Side-chain changes in a nanobody against a DUF4649 domain-containing protein

A surface made of helices and bordered by acidic loops poses a mixed chemical problem: a binder has to cover exposed nonpolar side chains while finding partners for the polar and charged groups among them. Here that surface belonged to a DUF4649 domain-containing protein from Lactobacillales, and the binder was a nanobody (VHH).

Target sequence: MLEIHYSIGDSNEQVKTYEKASDFVAAQYKEVPDLQDNYRVIKALIDGKEVQLEESSIGGLFTYLNTK

Starting nanobody: EVQLVESGGGLVQPGGSLTLSCAASGFVFDIPREAWYRQAPGKKRELVAGIHGGGMAFYMDSVKGRFTISRDNAKNSVYLQMNSLRAEDTAVYYCAAGYSVRSRSLDYWGQGTLVTVSS

Numbering runs sequentially along each chain, without an antibody scheme. All structures and outcomes came from comparing computed models of the interface, and none was measured.

In the starting model, CDR2 residues Met56 and Phe58 lay against the target helix spanning Ala21 to Tyr29, while His52 met target Asn66 on a second helix. From CDR3, Arg102 and Arg104 formed salt bridges with target Glu55 and Asp37. Each round changed the incumbent, the best design up to that point, and was judged against it.

Round 1. The CDR2 change p.Phe58Trp was disfavored by the calculation. Phe58 had rested on target Ser22, Val25, Ala26 and Tyr29, whereas the tryptophan variant could not be placed reliably. The larger indole may have fitted this helical face poorly, although there were no dependable new contacts to confirm that. The starting design remained the incumbent.

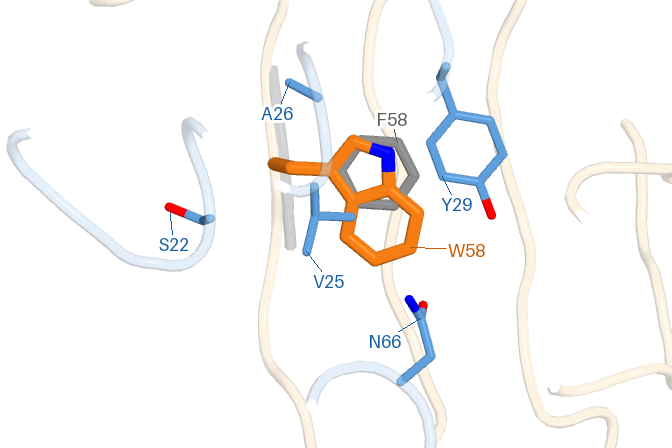
The p.Phe58Trp change, with the old side chain gray, the new one orange, and target Ser22, Val25, Ala26, Tyr29 and Asn66 blue. In every panel, a dashed line is a polar contact in that particular model; the text follows the consensus of the predictions, so the two can differ.

Round 2. In CDR1, p.Arg33Phe left predicted binding about the same. A hydrogen bond to target Tyr29 gave way to packing against that residue. Elsewhere, CDR3 gained contacts with target Phe62 and Gly59 but lost those with Thr67 and Gln28. Gains and losses may have cancelled, and the change was not kept.

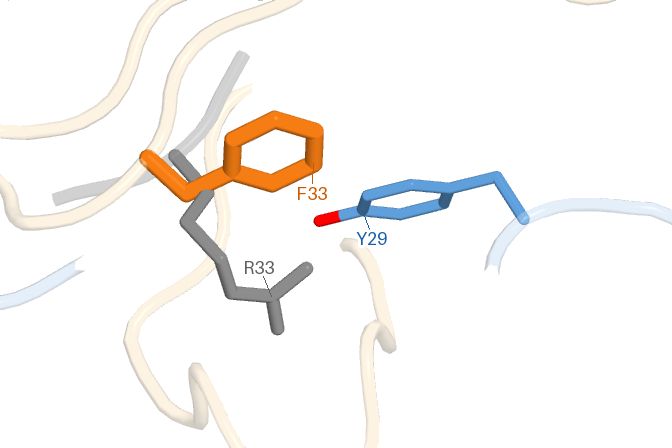
The p.Arg33Phe change beside target Tyr29.

Round 3. At the same position, p.Arg33Val came out ahead in the prediction. Valine gave up the hydrogen bond and only grazed target Tyr29, so the contacts did not explain the gain. A compact, branched side chain possibly sat more easily here than a long or aromatic one. This variant became the incumbent.

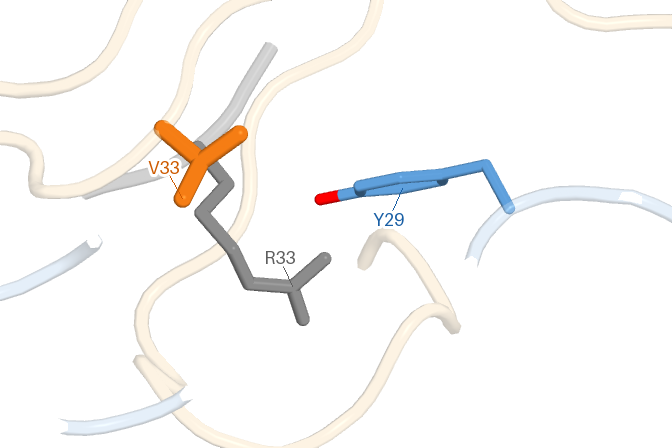
The p.Arg33Val change beside target Tyr29.

Round 4. With p.Arg102Ser in CDR3, predicted affinity was lower. Arginine had paired with target Glu55 and lain against Gly59, while serine touched target Thr63 instead. The short, neutral side chain apparently could not replace the combined reach, charge and packing of arginine. Arg102 stayed.

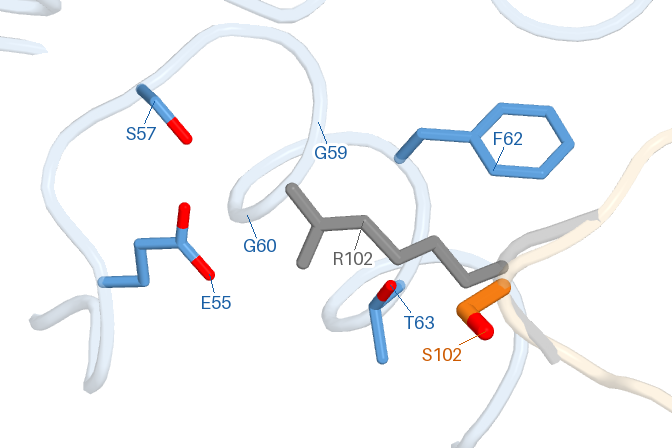
The p.Arg102Ser change near target Glu55, Gly59 and Thr63.

Round 5. Together, p.Tyr59Arg in CDR2 and p.Leu106Gly in CDR3 were strongly disfavored by the calculation. Tyr59 had only brushed target Ala26, as Leu106 had target Tyr29, and the variant yielded no trustworthy arrangement of the complex. Such marginal contacts did not account for the loss. Loop support may have suffered, but neither change could be blamed individually, and both were dropped.

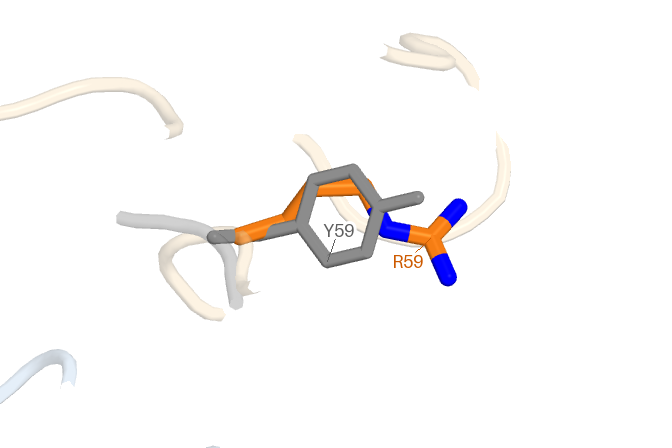
The p.Tyr59Arg change, with no target residue near enough to draw.

Round 6. Predicted binding was much weaker after p.Arg104Phe in CDR3. Arginine had formed a salt bridge with target Asp37, hydrogen-bonded to the Gln28 backbone, and packed against Gln28, Tyr29 and Phe62. With phenylalanine, the binder's placement became uncertain. An aromatic ring supplies neither polar interaction, and its rigid bulk may also have been hard to accommodate. The incumbent stood.

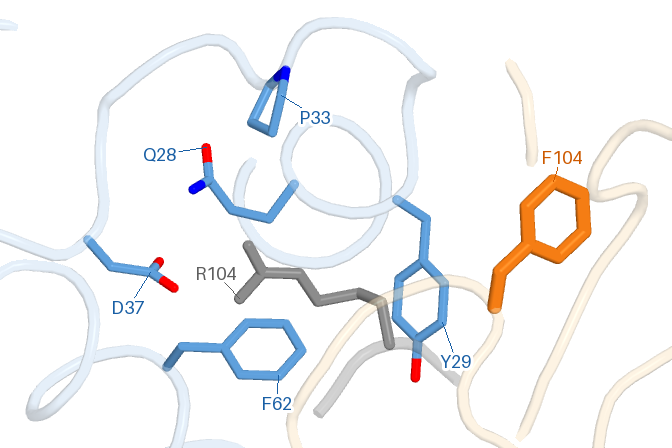
The p.Arg104Phe variant laid onto the earlier design's pose, with target Gln28, Tyr29, Asp37 and Phe62.

Round 7. The CDR2 variant p.Met56Asn came out behind in the prediction. In the incumbent, methionine touched target Ser22 and Leu65, spanning the two helices, but asparagine held no consistent contact. It was probably too short and polar to cover that partly hydrophobic surface. Met56 was retained.

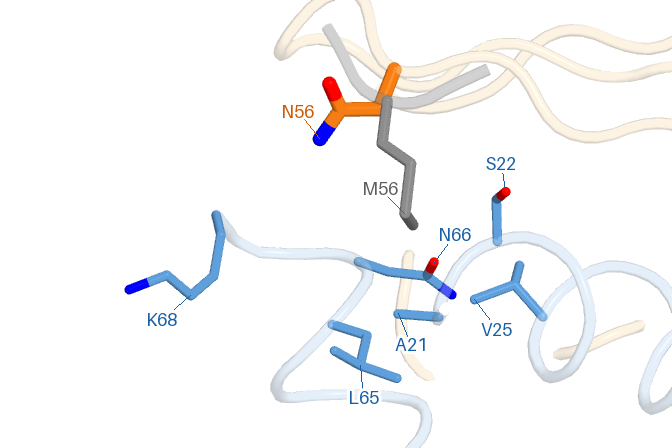
The p.Met56Asn change among target Ala21, Ser22, Val25 and Leu65.

Round 8. Predicted affinity was far lower with p.Phe58Asn. The phenyl ring had covered target Ser22, Val25, Ala26 and Tyr29, and without it the model found no convincing binding geometry. A small amide presumably offered too little nonpolar surface for this patch. The change was discarded.

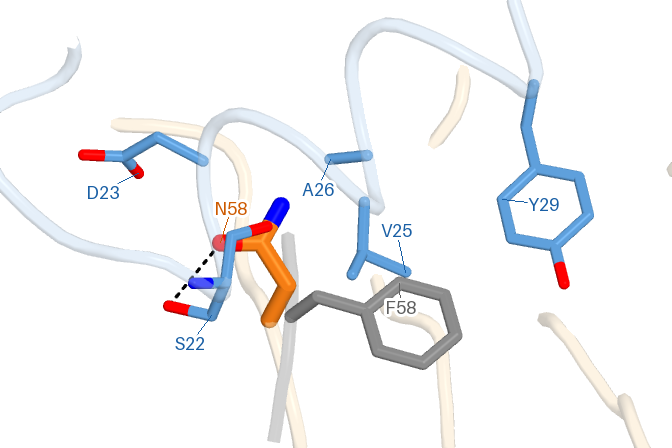
The p.Phe58Asn change facing target Ser22, Asp23, Val25, Ala26 and Tyr29.

Round 9. The calculation heavily disfavored p.Phe58Leu. Phenylalanine's packing along the target helix from Ser22 to Tyr29 again gave way to an uncertain complex. Since leucine is also nonpolar, hydrophobicity alone seemed insufficient, and the size and flatness of the ring probably mattered. Phe58 stayed.

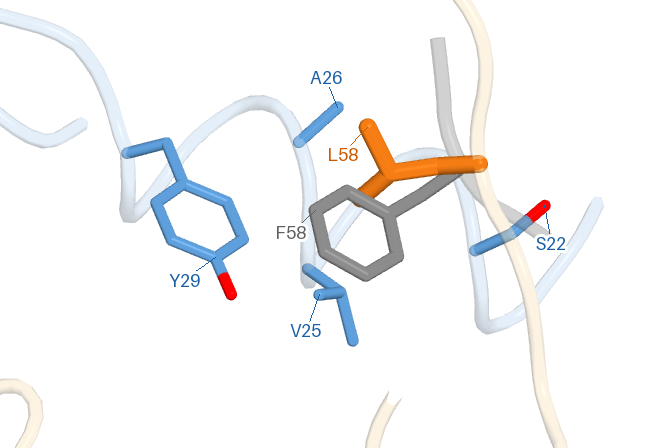
The p.Phe58Leu change facing target Ser22, Val25, Ala26 and Tyr29.

Round 10. On its own, p.Tyr59Ser in CDR2 was expected to hurt. Both side chains merely skimmed target Ala26, but other contacts shifted. Binder His52 gained a hydrogen bond to target Tyr29, and binder Met60 settled against target Ala26 and Tyr29. Meanwhile, binder Val101 and Arg104 lost their hydrogen bonds to target Asn66 and Gln28, respectively. Tyrosine may have helped position the binder indirectly, and it was kept.

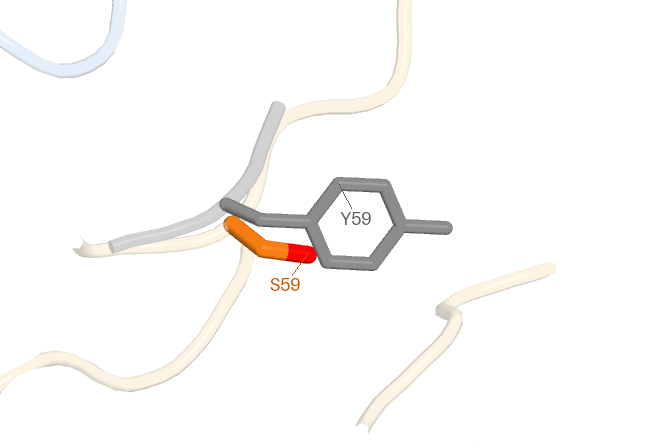
The p.Tyr59Ser change, with no target residue within drawing distance.

Round 11. The charge-preserving change p.Arg102Lys weakened predicted binding. Lysine kept the salt bridge to target Glu55 but not the packing against Gly59. Binder Met56 lost target Leu65, and binder Val101 exchanged its contacts with target Asn66 and Thr67 for one with Phe62. Positive charge alone appeared insufficient, perhaps because arginine's longer reach and broad guanidinium group also helped seat the loop. The incumbent was unchanged.

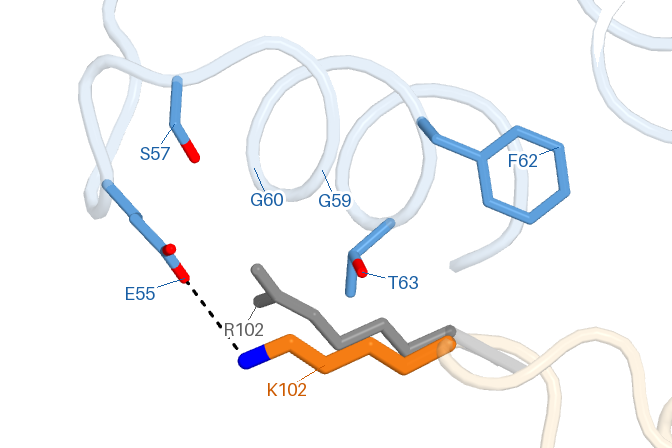
The p.Arg102Lys change near target Glu55, Gly59 and Phe62.

Round 12. In CDR2, p.His52Asn came out far ahead in the prediction. Histidine had simply packed against target Asn66. Asparagine preserved that contact and added hydrogen bonds to Asn66 and the backbone of target Leu65, although binder Val101 lost touch with target Thr67. A small amide can both donate and accept hydrogen bonds, which probably suited the polar groups near this helix end. The new incumbent carried Val33 and Asn52.

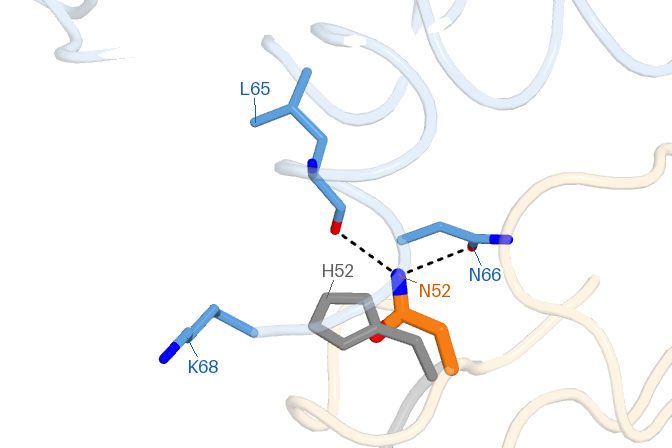
The p.His52Asn change beside target Leu65, Asn66 and Lys68.

Round 13. Adding a hydroxyl through p.Phe58Tyr made predicted affinity much lower. Tyrosine retained the packing against target Ser22, Val25, Ala26 and Tyr29 and even added a hydrogen bond to Tyr29, so the contacts left the result unexplained. Crowding, or the cost of stripping water from the hydroxyl, may have outweighed the new bond. Phe58 was retained.

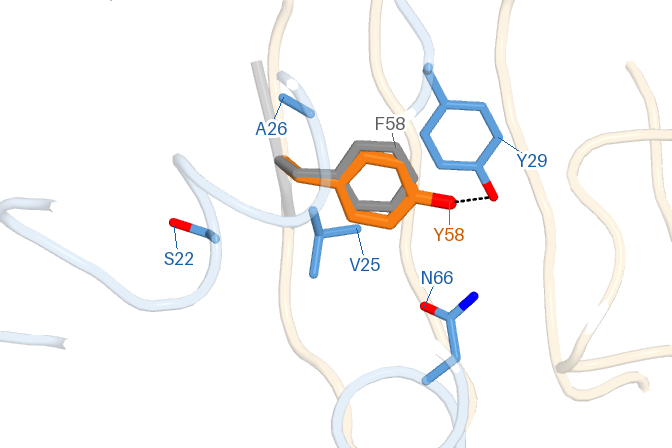
The p.Phe58Tyr change facing target Ser22, Val25, Ala26 and Tyr29.

Round 14. The p.Asn52Thr variant fell far behind in the prediction. Threonine still touched target Asn66 but made neither of asparagine's hydrogen bonds. The backbone of binder Val101 also lost its bond to Asn66, and framework Lys44 and Leu47 lost packing against target Glu31 and Ala26. A hydroxyl on a shorter side chain apparently could not reproduce the amide's geometry. Asn52 stayed.

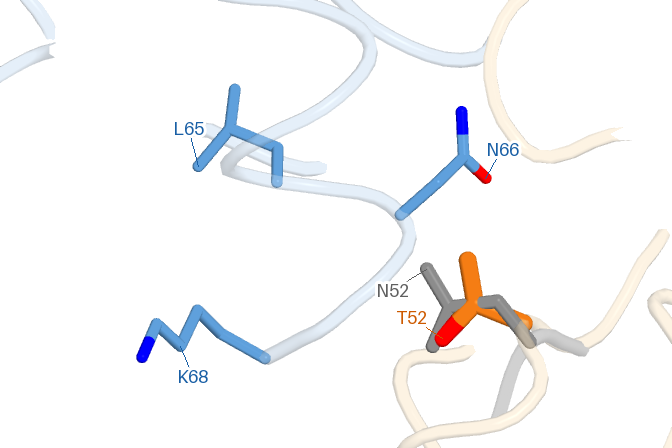
The p.Asn52Thr change beside target Leu65, Asn66 and Lys68.

Round 15. With p.Asn52Leu, predicted binding was far weaker. Leucine lay against target Val25 and Asn66, but the hydrogen bonds to Leu65 and Asn66 disappeared, as did framework packing against target Glu31, Ala26 and Tyr29. Because leucine roughly resembles asparagine in shape, the result pointed to the amide's polar chemistry as the useful feature. The incumbent held.

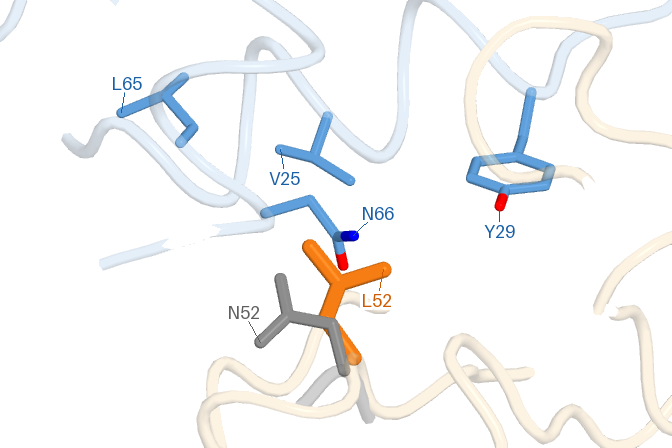
The p.Asn52Leu change among target Val25, Tyr29, Leu65 and Asn66.

Round 16. The pairing of p.Val33Ile in CDR1 with p.Ala57Arg in CDR2 was favored by the calculation. Valine had made only glancing contact with target Tyr29 and Asn66, whereas isoleucine packed against Asn66. Binder position 57 scarcely reached target Ser22 before or after, and binder Gly53 gained a backbone-to-backbone hydrogen bond with Asn66. Isoleucine's extra carbon may have filled a gap, but neither change was tested alone, so the credit could not be assigned. Both entered the incumbent.

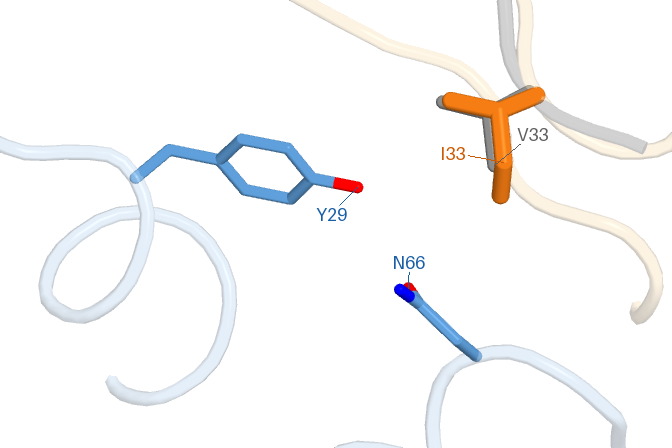
The p.Val33Ile change beside target Tyr29 and Asn66.

Round 17. In CDR3, p.Arg104Ser lowered predicted affinity. Serine kept contact with target Tyr29 but lost the Asp37 salt bridge, the hydrogen bond to the Gln28 backbone, and packing against Gln28 and Phe62. It presumably lacked the length and charge to join these parts of the target. Arg104 was kept.

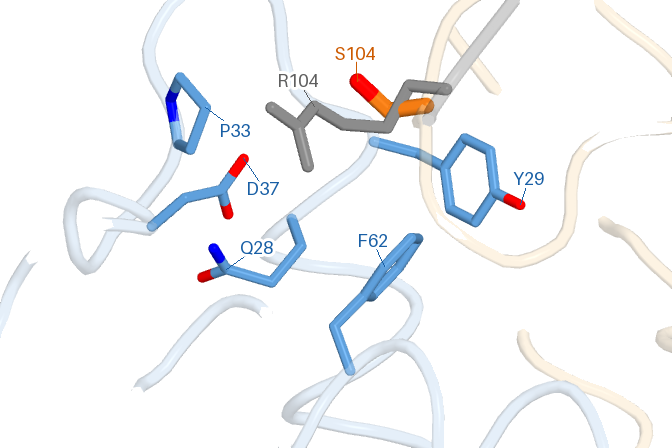
The p.Arg104Ser change among target Gln28, Tyr29, Asp37 and Phe62.

The best design overall was the incumbent from round 16, which differed from the start by p.Arg33Ile, p.His52Asn and p.Ala57Arg. It came out far ahead of the starting nanobody in the prediction, and its interface was modelled with confidence.

Final nanobody: EVQLVESGGGLVQPGGSLTLSCAASGFVFDIPIEAWYRQAPGKKRELVAGINGGGMRFYMDSVKGRFTISRDNAKNSVYLQMNSLRAEDTAVYYCAAGYSVRSRSLDYWGQGTLVTVSS

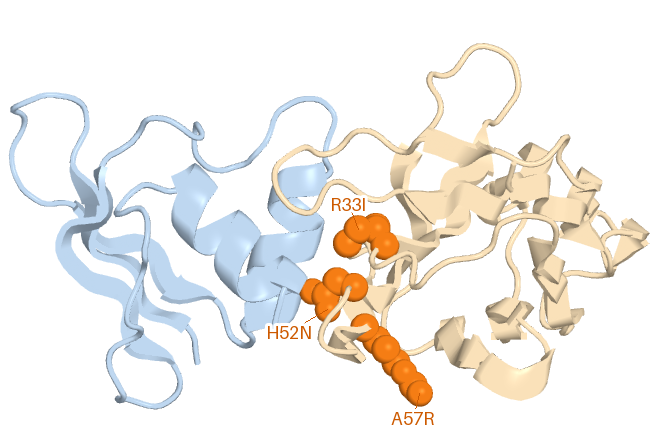
The whole final complex, with the target pale blue, the binder pale orange, and side chains that differ from the start as orange spheres.

For this target, the predictions favored closely fitted nonpolar packing on one helix and hydrogen bonding at the end of the other. Binder position 58 called for phenylalanine over target Ser22, Val25, Ala26 and Tyr29, with methionine at 56 reaching across to target Leu65. Position 52 did best with asparagine, whose amide engaged target Asn66 and the Leu65 backbone. A branched aliphatic residue suited binder position 33, though isoleucine was assessed only alongside Arg57. In CDR3, arginines at 102 and 104 combined packing with salt bridges to target Glu55 and Asp37. Framework Lys44 and Lys64 paired with target Glu31 and Asp23 but were never varied.

The predictions argued against larger, smaller or hydroxylated replacements for binder Phe58, against histidine, threonine or leucine at 52, and against a short polar residue at 56. They also disfavored replacing either CDR3 arginine, even with lysine at 102, and supported keeping Tyr59 despite its minimal contact with the target.